Q: The target is a bacterial Fe-containing alcohol dehydrogenase-like C-terminal domain-containing protein: MFSIPHGVICACLLPHVMEVNVKALQRIGTLEFLSRYDEVARLLTGKPDAGATHGIDWIHDLCNALDVAPLFEFGITEAHFPEMIAGAKRASSMKGNPVELTDEELMEILRKAV

The starting antibody Fv, numbered sequentially along each chain, is: VH: EVKLLESGGGLVQPGGSLKLSCAASGFDVGRYYMNWVRQAPGKGLEWIGEIQRYRPSANYTPSLKDKFIISRDNAKNTLYLQMIKVRSEDTALYYCVRRDWELDLFDSWGQGTLVTVSA VL: QAVVTQESALTTSPGETVTLTCRSSTGAVTTINYANWVQEKPDHLFTGLIGGTSNRLPGVPARFSGSLIGDKAALTITGAQTEDEAIYFCALDYGGLWVFGGGTKLTVL

Predicted structure:
Amino acid sequence: MFSIPHGVICACLLPHVMEVNVKALQRIGTLEFLSRYDEVARLLTGKPDAGATHGIDWIHDLCNALDVAPLFEFGITEAHFPEMIAGAKRASSMKGNPVELTDEELMEILRKAV
Amino acid sequence: EVKLLESGGGLVQPGGSLKLSCAASGFDVGRYYMNWVRQAPGKGLEWIGEIQRYRPSANYTPSLKDKFIISRDNAKNTLYLQMIKVRSEDTALYYCVRRDWELDLFDSWGQGTLVTVSA
Amino acid sequence: QAVVTQESALTTSPGETVTLTCRSSTGAVTTINYANWVQEKPDHLFTGLIGGTSNRLPGVPARFSGSLIGDKAALTITGAQTEDEAIYFCALDYGGLWVFGGGTKLTVL
Repeated sequence: MFSIPHGVICACLLPHVMEVNVKALQRIGTLEFLSRYDEVARLLTGKPDAGATHGIDWIHDLCNALDVAPLFEFGITEAHFPEMIAGAKRASSMKGNPVELTDEELMEILRKAV
Repeated sequence: EVKLLESGGGLVQPGGSLKLSCAASGFDVGRYYMNWVRQAPGKGLEWIGEIQRYRPSANYTPSLKDKFIISRDNAKNTLYLQMIKVRSEDTALYYCVRRDWELDLFDSWGQGTLVTVSA
Repeated sequence: QAVVTQESALTTSPGETVTLTCRSSTGAVTTINYANWVQEKPDHLFTGLIGGTSNRLPGVPARFSGSLIGDKAALTITGAQTEDEAIYFCALDYGGLWVFGGGTKLTVL
């Protein structure tokens, strides 16, 4: 794997993971977790009528303000994605994620982050 | 109200260059996936490419990758299509199209701007 | 490059249910293709109808629905109306690369 600080990789992925999770939760119809994204959005934005999309946009704005670089600036290309997905599935177990993502959804996250 | 207005079309000679504009209103162009789609006379739709939200990177139909550059200017809320070394088959109506990420839906279409490539 | 195939033309009558299909040359259409349906009416008026396989754009009549039927994406118009006479395009996402079908001309007589 690359010698990149864990926190930097997480920051690169965060808004894209949130987008893919929201779409997966809508597909499955799990309203509890979608409402939690709405709550997070209200906390982040300070706006009582904020929904999940506003929270995700807030995170995108923060990442831009902090100059968080895309993955390709760390030498990551699509050639690396299969190994990264295999490693993520082993290391993370996806336990903390509100939905189990498919390999294609994980690929989508990486493509958005590059 | 979301609106997309293309401009910059017109008559251009083969081998020439042309830059199309799409003025957006009612939303921030940097927060959406923005697309260019064209329709040649009597033909269907051909997707040219899409620029990412929040980022300058774009994806293109592979056969068109070296012919077009998609960019945007967030301060002007405007999407651009730079056309390079145009040929007669590039004659088409060019549409600016927004894609909503939550619905994954091409939800707003402009009226199109006509590019005619003729000697 | 993937090819997206639609019926070239279909004819229906007011009140009938009609289904348009969208086939991928690469295999079965699934939710990962985020199937889109777009209506073209005269003077190049394009209106988005469906995205993400089944998500209807607010304001689009409920008679339009999107689904997967077998290996294809489908647009079903339940109770077709004369104003539904139009050309319908589908589009499929292939890992960030979109491909439009050739369009289906729907005639409502």

How does it sit?

A: Every structure and outcome here is a computational prediction, with no measurement behind it. The Fv lies against a charged, mostly helical face. Heavy CDR-H1 and H2 meet an acidic patch around target Asp57 and Asp61, CDR-H3 covers target Lys23 and Ile56, and light CDR-L1 reaches target Glu104 and Glu108.

Q: In the first trial, light Gly95 in CDR-L3 grazes target Arg111. Is the binder improved by G95E?

A: It appears not; predicted binding is about the same. Glutamate rests against Arg111 but forms no salt bridge. The start remains the incumbent.

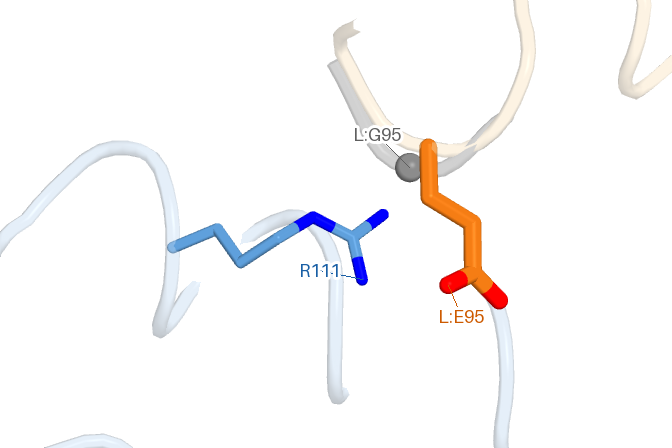
Light G95E beside target Arg111, with the old side chain gray, the new orange and target residues blue. Here and below, any dashes link polar atoms that lie close in one sampled model; only those that persist from model to model count as bonds in the text.

Q: Does light G95W, at that same glycine, favour binding or disfavour it?

A: It strongly disfavours it in the model, leaving no reliable pose. A rigid indole may not fit where flexible glutamate does.

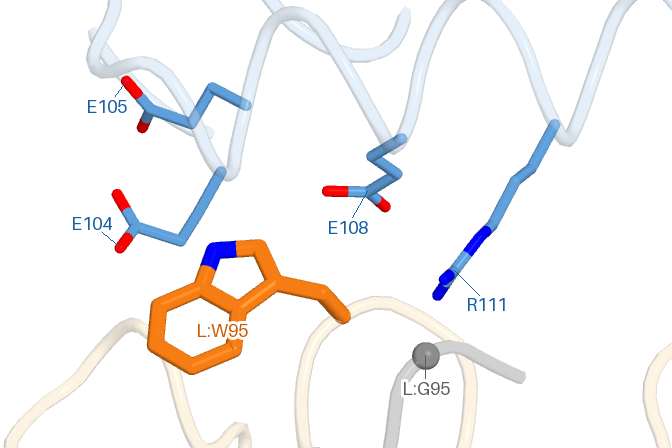
Light G95W with target Glu104, Glu105, Glu108 and Arg111.

Q: Heavy Gln52 in CDR-H2 brushes target Lys112. Is Q52H predicted to bind more strongly?

A: No, far more weakly, with no settled placement. So faint a contact doesn't explain that; perhaps the ring disturbs the loop.

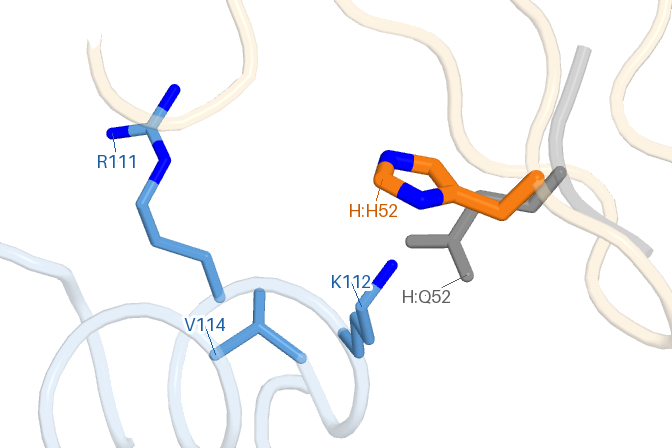
Heavy Q52H with target Arg111, Lys112 and Val114.

Q: Heavy Arg31 in CDR-H1 forms a salt bridge with target Asp61. Is R31Y a neutral change?

A: No, it's predicted to be very detrimental, and the pose becomes uncertain. Tyrosine probably can't replace arginine's charged group against the acidic patch.

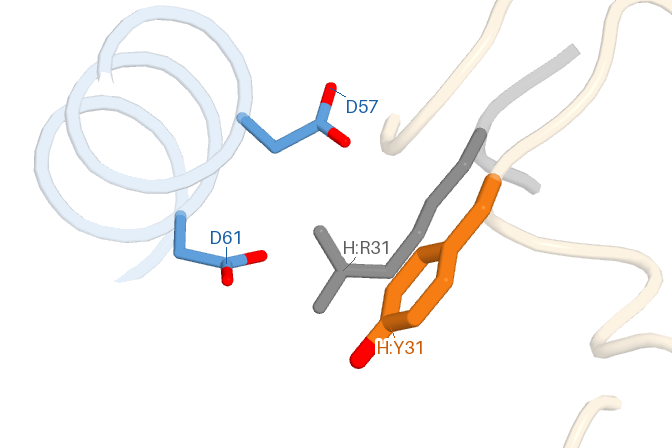
Heavy R31Y with target Asp57 and Asp61.

Q: Heavy Asp104 in CDR-H3 pairs with target Lys23, while light Tyr34 hydrogen-bonds to and lies against target Glu108. Does heavy D104Q + light Y34L weaken binding?

A: Yes, in the prediction, which gives no dependable pose. A charge and a hydroxyl go together, and either could matter.

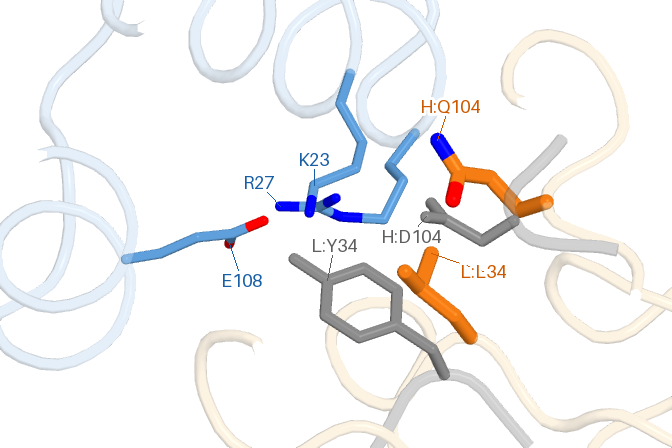
Heavy D104Q + light Y34L with target Lys23, Arg27 and Glu108.

Q: Heavy Tyr33 skims target Glu19 and Lys112; heavy Tyr54 hydrogen-bonds to target Asp57 and leans on His60. How would Y33K + Y54N change the interaction?

A: It is expected to weaken it greatly, and no clear pose emerges. Losing either ring could be responsible.

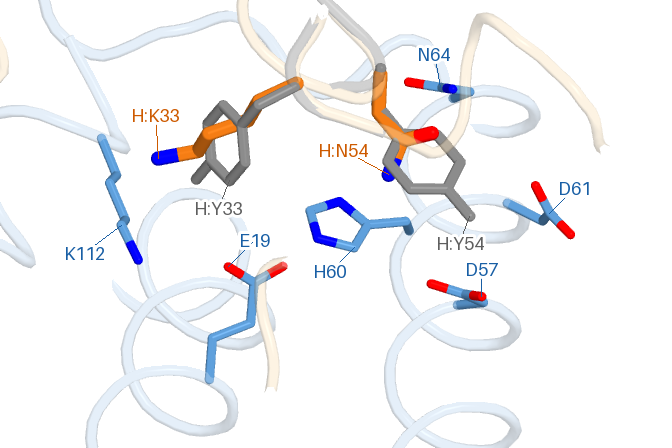
Heavy Y33K + Y54N laid onto the earlier pose, with target Glu19, Asp57, His60 and Lys112.

Q: Heavy Trp101 in CDR-H3 covers target Glu19, Lys23, Thr53 and Ile56, near heavy Asp104's salt bridge. Is the binder improved by W101N + D104W?

A: It appears not; predicted binding worsens and the placement is doubtful. Tryptophan at the other position apparently can't offset losing both broad packing and a charge pair.

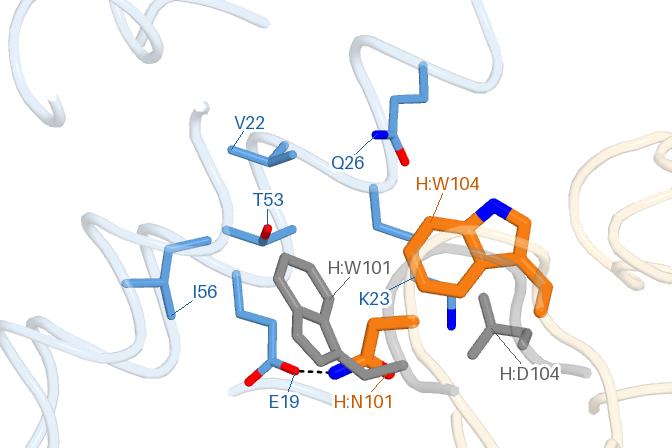
Heavy W101N + D104W with target Glu19, Lys23, Thr53 and Ile56.

Q: Does heavy D104E, which lengthens the acid paired with target Lys23, favour binding or disfavour it?

A: The model favours it, making this the incumbent. Glutamate keeps the salt bridge and also packs against Lys23, so the extra methylene seems to outweigh lying near the like-charged target Glu108. Light Tyr34 gains a hydrogen bond to Lys23, and heavy Arg55 one to target Lys112's backbone. Heavy Glu102 shifts its packing from target Thr53 to Gln26.

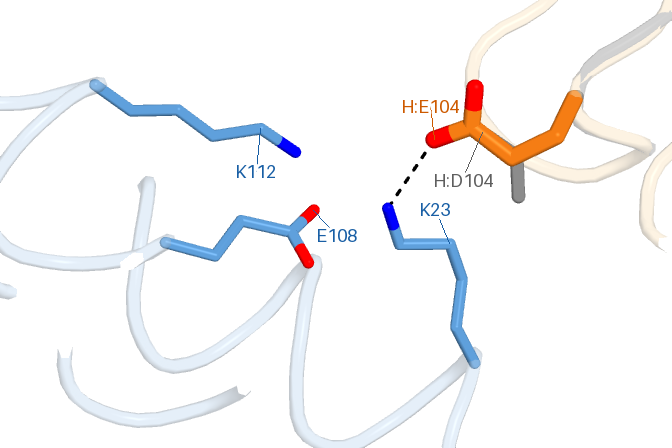
Heavy D104E with target Lys23, Glu108 and Lys112.

Q: Heavy Gln52 now lightly touches target Arg111 and Lys112. Is Q52E predicted to bind more strongly?

A: No, it appears comparable, so the incumbent stays. Glutamate makes no lasting contact with either. Heavy Tyr33 gains a hydrogen bond to Lys112, while heavy Arg31 loses a bridge to target Asp57. Given the histidine result, shape may matter more here than charge.

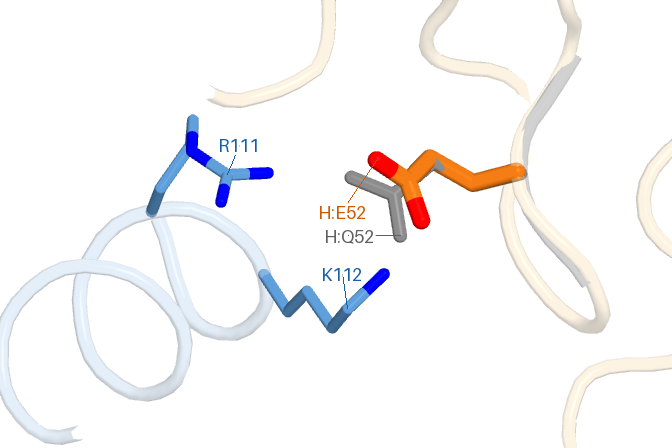
Heavy Q52E with target Arg111 and Lys112.

Q: Heavy Trp101 now spans target Glu19, Val22, Lys23, Thr53 and Ile56. Is W101L neutral?

A: No, it's computed to be highly detrimental. Leucine reaches only Glu19 and Lys23, and heavy Glu102 lets go of target Gln26. Greasiness alone seems insufficient: this patch probably needs the indole's breadth.

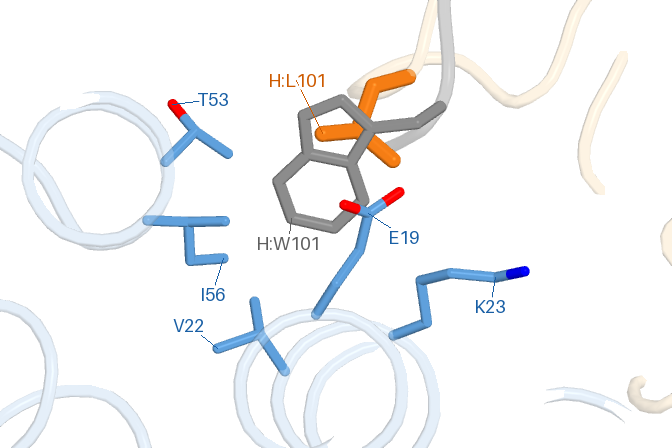
Heavy W101L with target Glu19, Val22, Lys23, Thr53 and Ile56.

Q: Heavy Arg53 in CDR-H2 forms salt bridges with target Glu19 and Asp57; light Ile32 in CDR-L1 rests on target Glu104. Does heavy R53H + light I32S weaken binding?

A: No, it's predicted to strengthen it, and both swaps join the incumbent. Histidine gives up the bridges but hydrogen-bonds to and packs against Glu19. Serine retains its contact, and a small polar group may suit that carboxylate better. Neither swap can be credited alone.

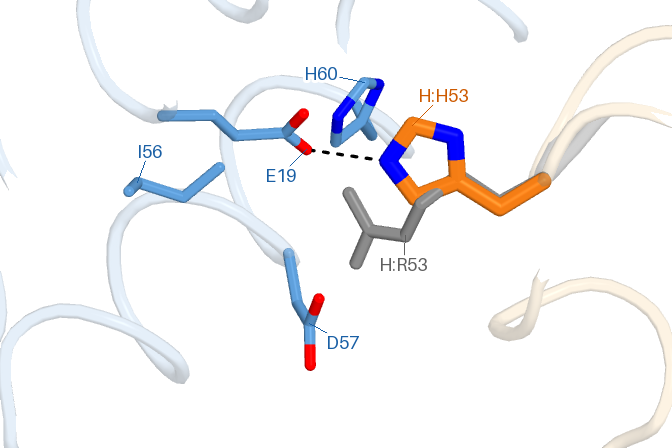
Heavy R53H with target Glu19, Ile56, Asp57 and His60.

Q: Heavy Arg31 pairs with target Asp61, and light Ser32 touches target Glu104. How would heavy R31K + light S32K change the interaction?

A: It would likely weaken it sharply; the model finds no convincing pose. Both lysines could face acids, so matching charge seems insufficient. Arginine's forked tip or serine's small size may be needed.

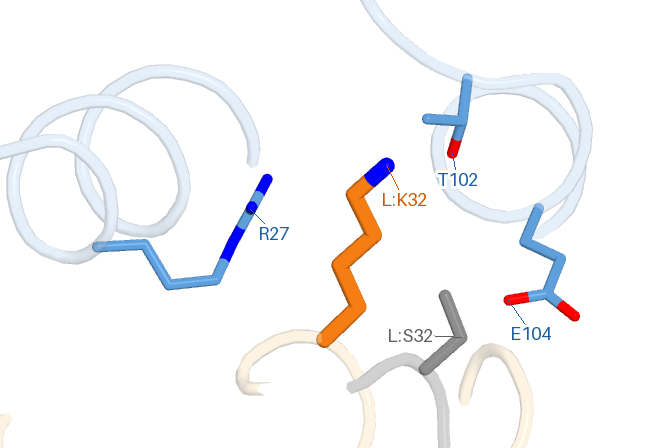
Light S32K with target Arg27, Thr102 and Glu104.

Q: Heavy Glu104 packs against and pairs with target Lys23; light Gly95 grazes target Arg111. Is the binder improved by heavy E104D + light G95A?

A: It appears not; predicted binding worsens greatly. Aspartate still holds Lys23, while alanine touches target Met107 and makes a backbone hydrogen bond to Arg111. But heavy Trp101 loses target Val22, and heavy Glu102 its hydrogen bonds to target Gln26 and Thr53. The shorter acid may shift CDR-H3, though alanine could contribute.

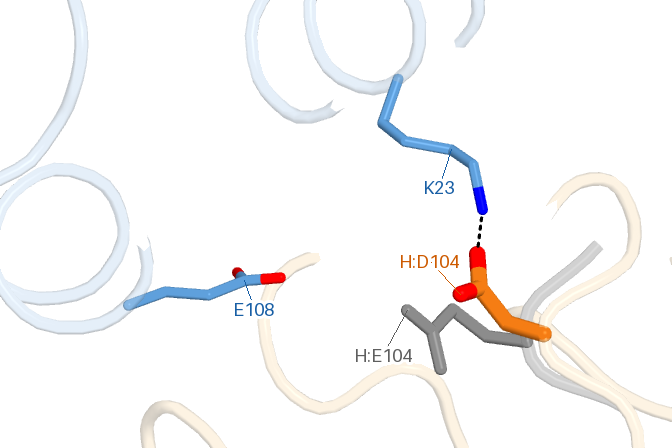
Heavy E104D with target Lys23 and Glu108.

Q: Light Tyr94 has no persistent target contact, and light Gly95 just reaches target Arg111. Does Y94H + G95E favour binding or disfavour it?

A: Neither, the prediction suggests, so neither is kept. Histidine also stays clear of the target. Glutamate packs against Arg111 with a backbone hydrogen bond, apparently adding little.

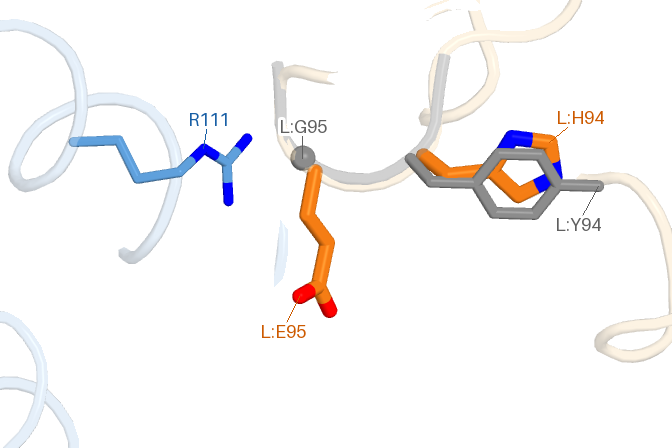
Light Y94H + G95E with target Arg111.

Q: Heavy Arg55 in CDR-H2 lies against target Pro70 and Ala113 and hydrogen-bonds to the backbone of Lys112, Ala113 and Val114. Heavy Glu104 holds target Lys23. Is R55K + E104D predicted to bind more strongly?

A: No, more weakly. Lysine loses the packing and the Val114 bond, perhaps because it offers fewer donors and no flat face. Aspartate keeps only the salt bridge, and heavy Trp101 again loses target Val22. Either swap could be the cause.

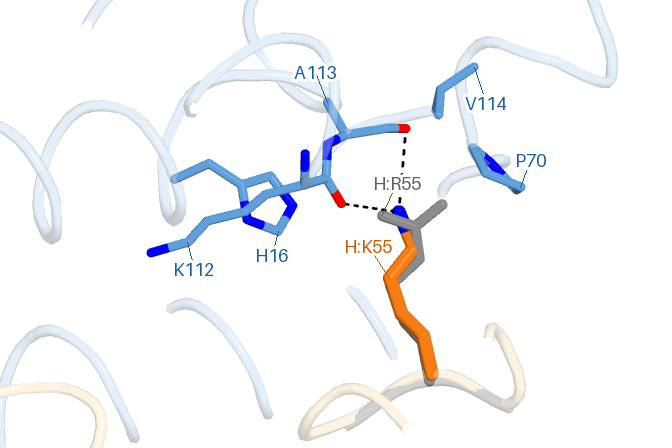
Heavy R55K with target Pro70, Lys112, Ala113 and Val114.

Q: Heavy Tyr54 hydrogen-bonds to target Asp57 and leans on His60; light Gly95 skims target Arg111. Is heavy Y54F + light G95E neutral?

A: No, it's predicted to be beneficial, and both are kept. Phenylalanine packs against Asp57 and His60, with a backbone hydrogen bond to target Asn64; glutamate engages Arg111 as before. Heavy Glu102 gains packing with target Val22, and light Tyr34 with target Lys23. G95E's earlier neutrality points toward Y54F, but that swap is never tested alone.

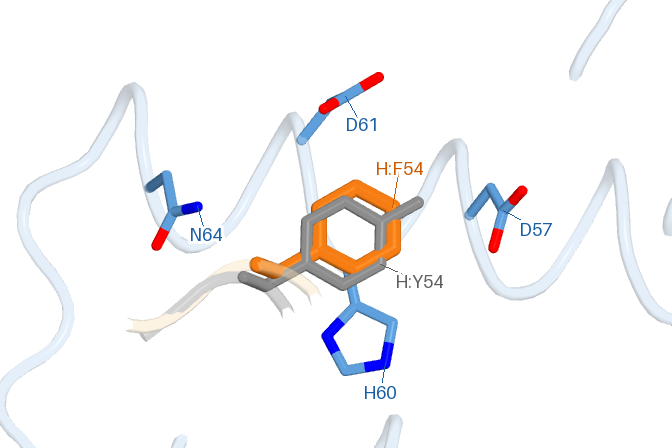
Heavy Y54F with target Asp57, His60, Asp61 and Asn64.

Q: Which design is best overall?

A: This incumbent, carrying heavy R53H + Y54F + D104E and light I32S + G95E. It is predicted to bind far better than the start, with moderate confidence in the interface.

Its sequence is: VH: EVKLLESGGGLVQPGGSLKLSCAASGFDVGRYYMNWVRQAPGKGLEWIGEIQHFRPSANYTPSLKDKFIISRDNAKNTLYLQMIKVRSEDTALYYCVRRDWELELFDSWGQGTLVTVSA VL: QAVVTQESALTTSPGETVTLTCRSSTGAVTTSNYANWVQEKPDHLFTGLIGGTSNRLPGVPARFSGSLIGDKAALTITGAQTEDEAIYFCALDYEGLWVFGGGTKLTVL

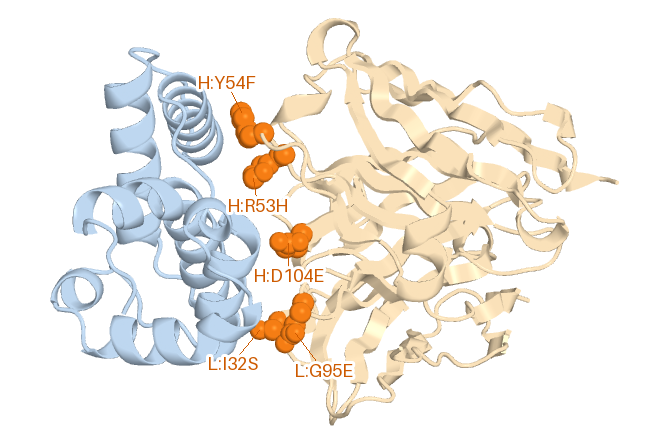
The final complex, target pale blue and binder pale orange, with changed side chains as orange spheres.

Q: What does this target want from a binder?

A: The predictions favour tryptophan at heavy 101 across target Glu19, Val22, Lys23, Thr53 and Ile56, and glutamate at heavy 104 to pair with and pack against Lys23. They favour arginine at heavy 31 for target Asp57 and Asp61.

With less certainty, since these change only in pairs, they favour histidine at heavy 53, an aromatic ring at heavy 54, arginine at heavy 55 for the target's C-terminal backbone, serine at light 32, and tyrosine at light 34 between target Lys23 and Glu108.

They argue against shrinking heavy Trp101, shortening heavy Glu104, assuming lysine can replace arginine, and placing histidine at heavy 52 or tryptophan at light 95.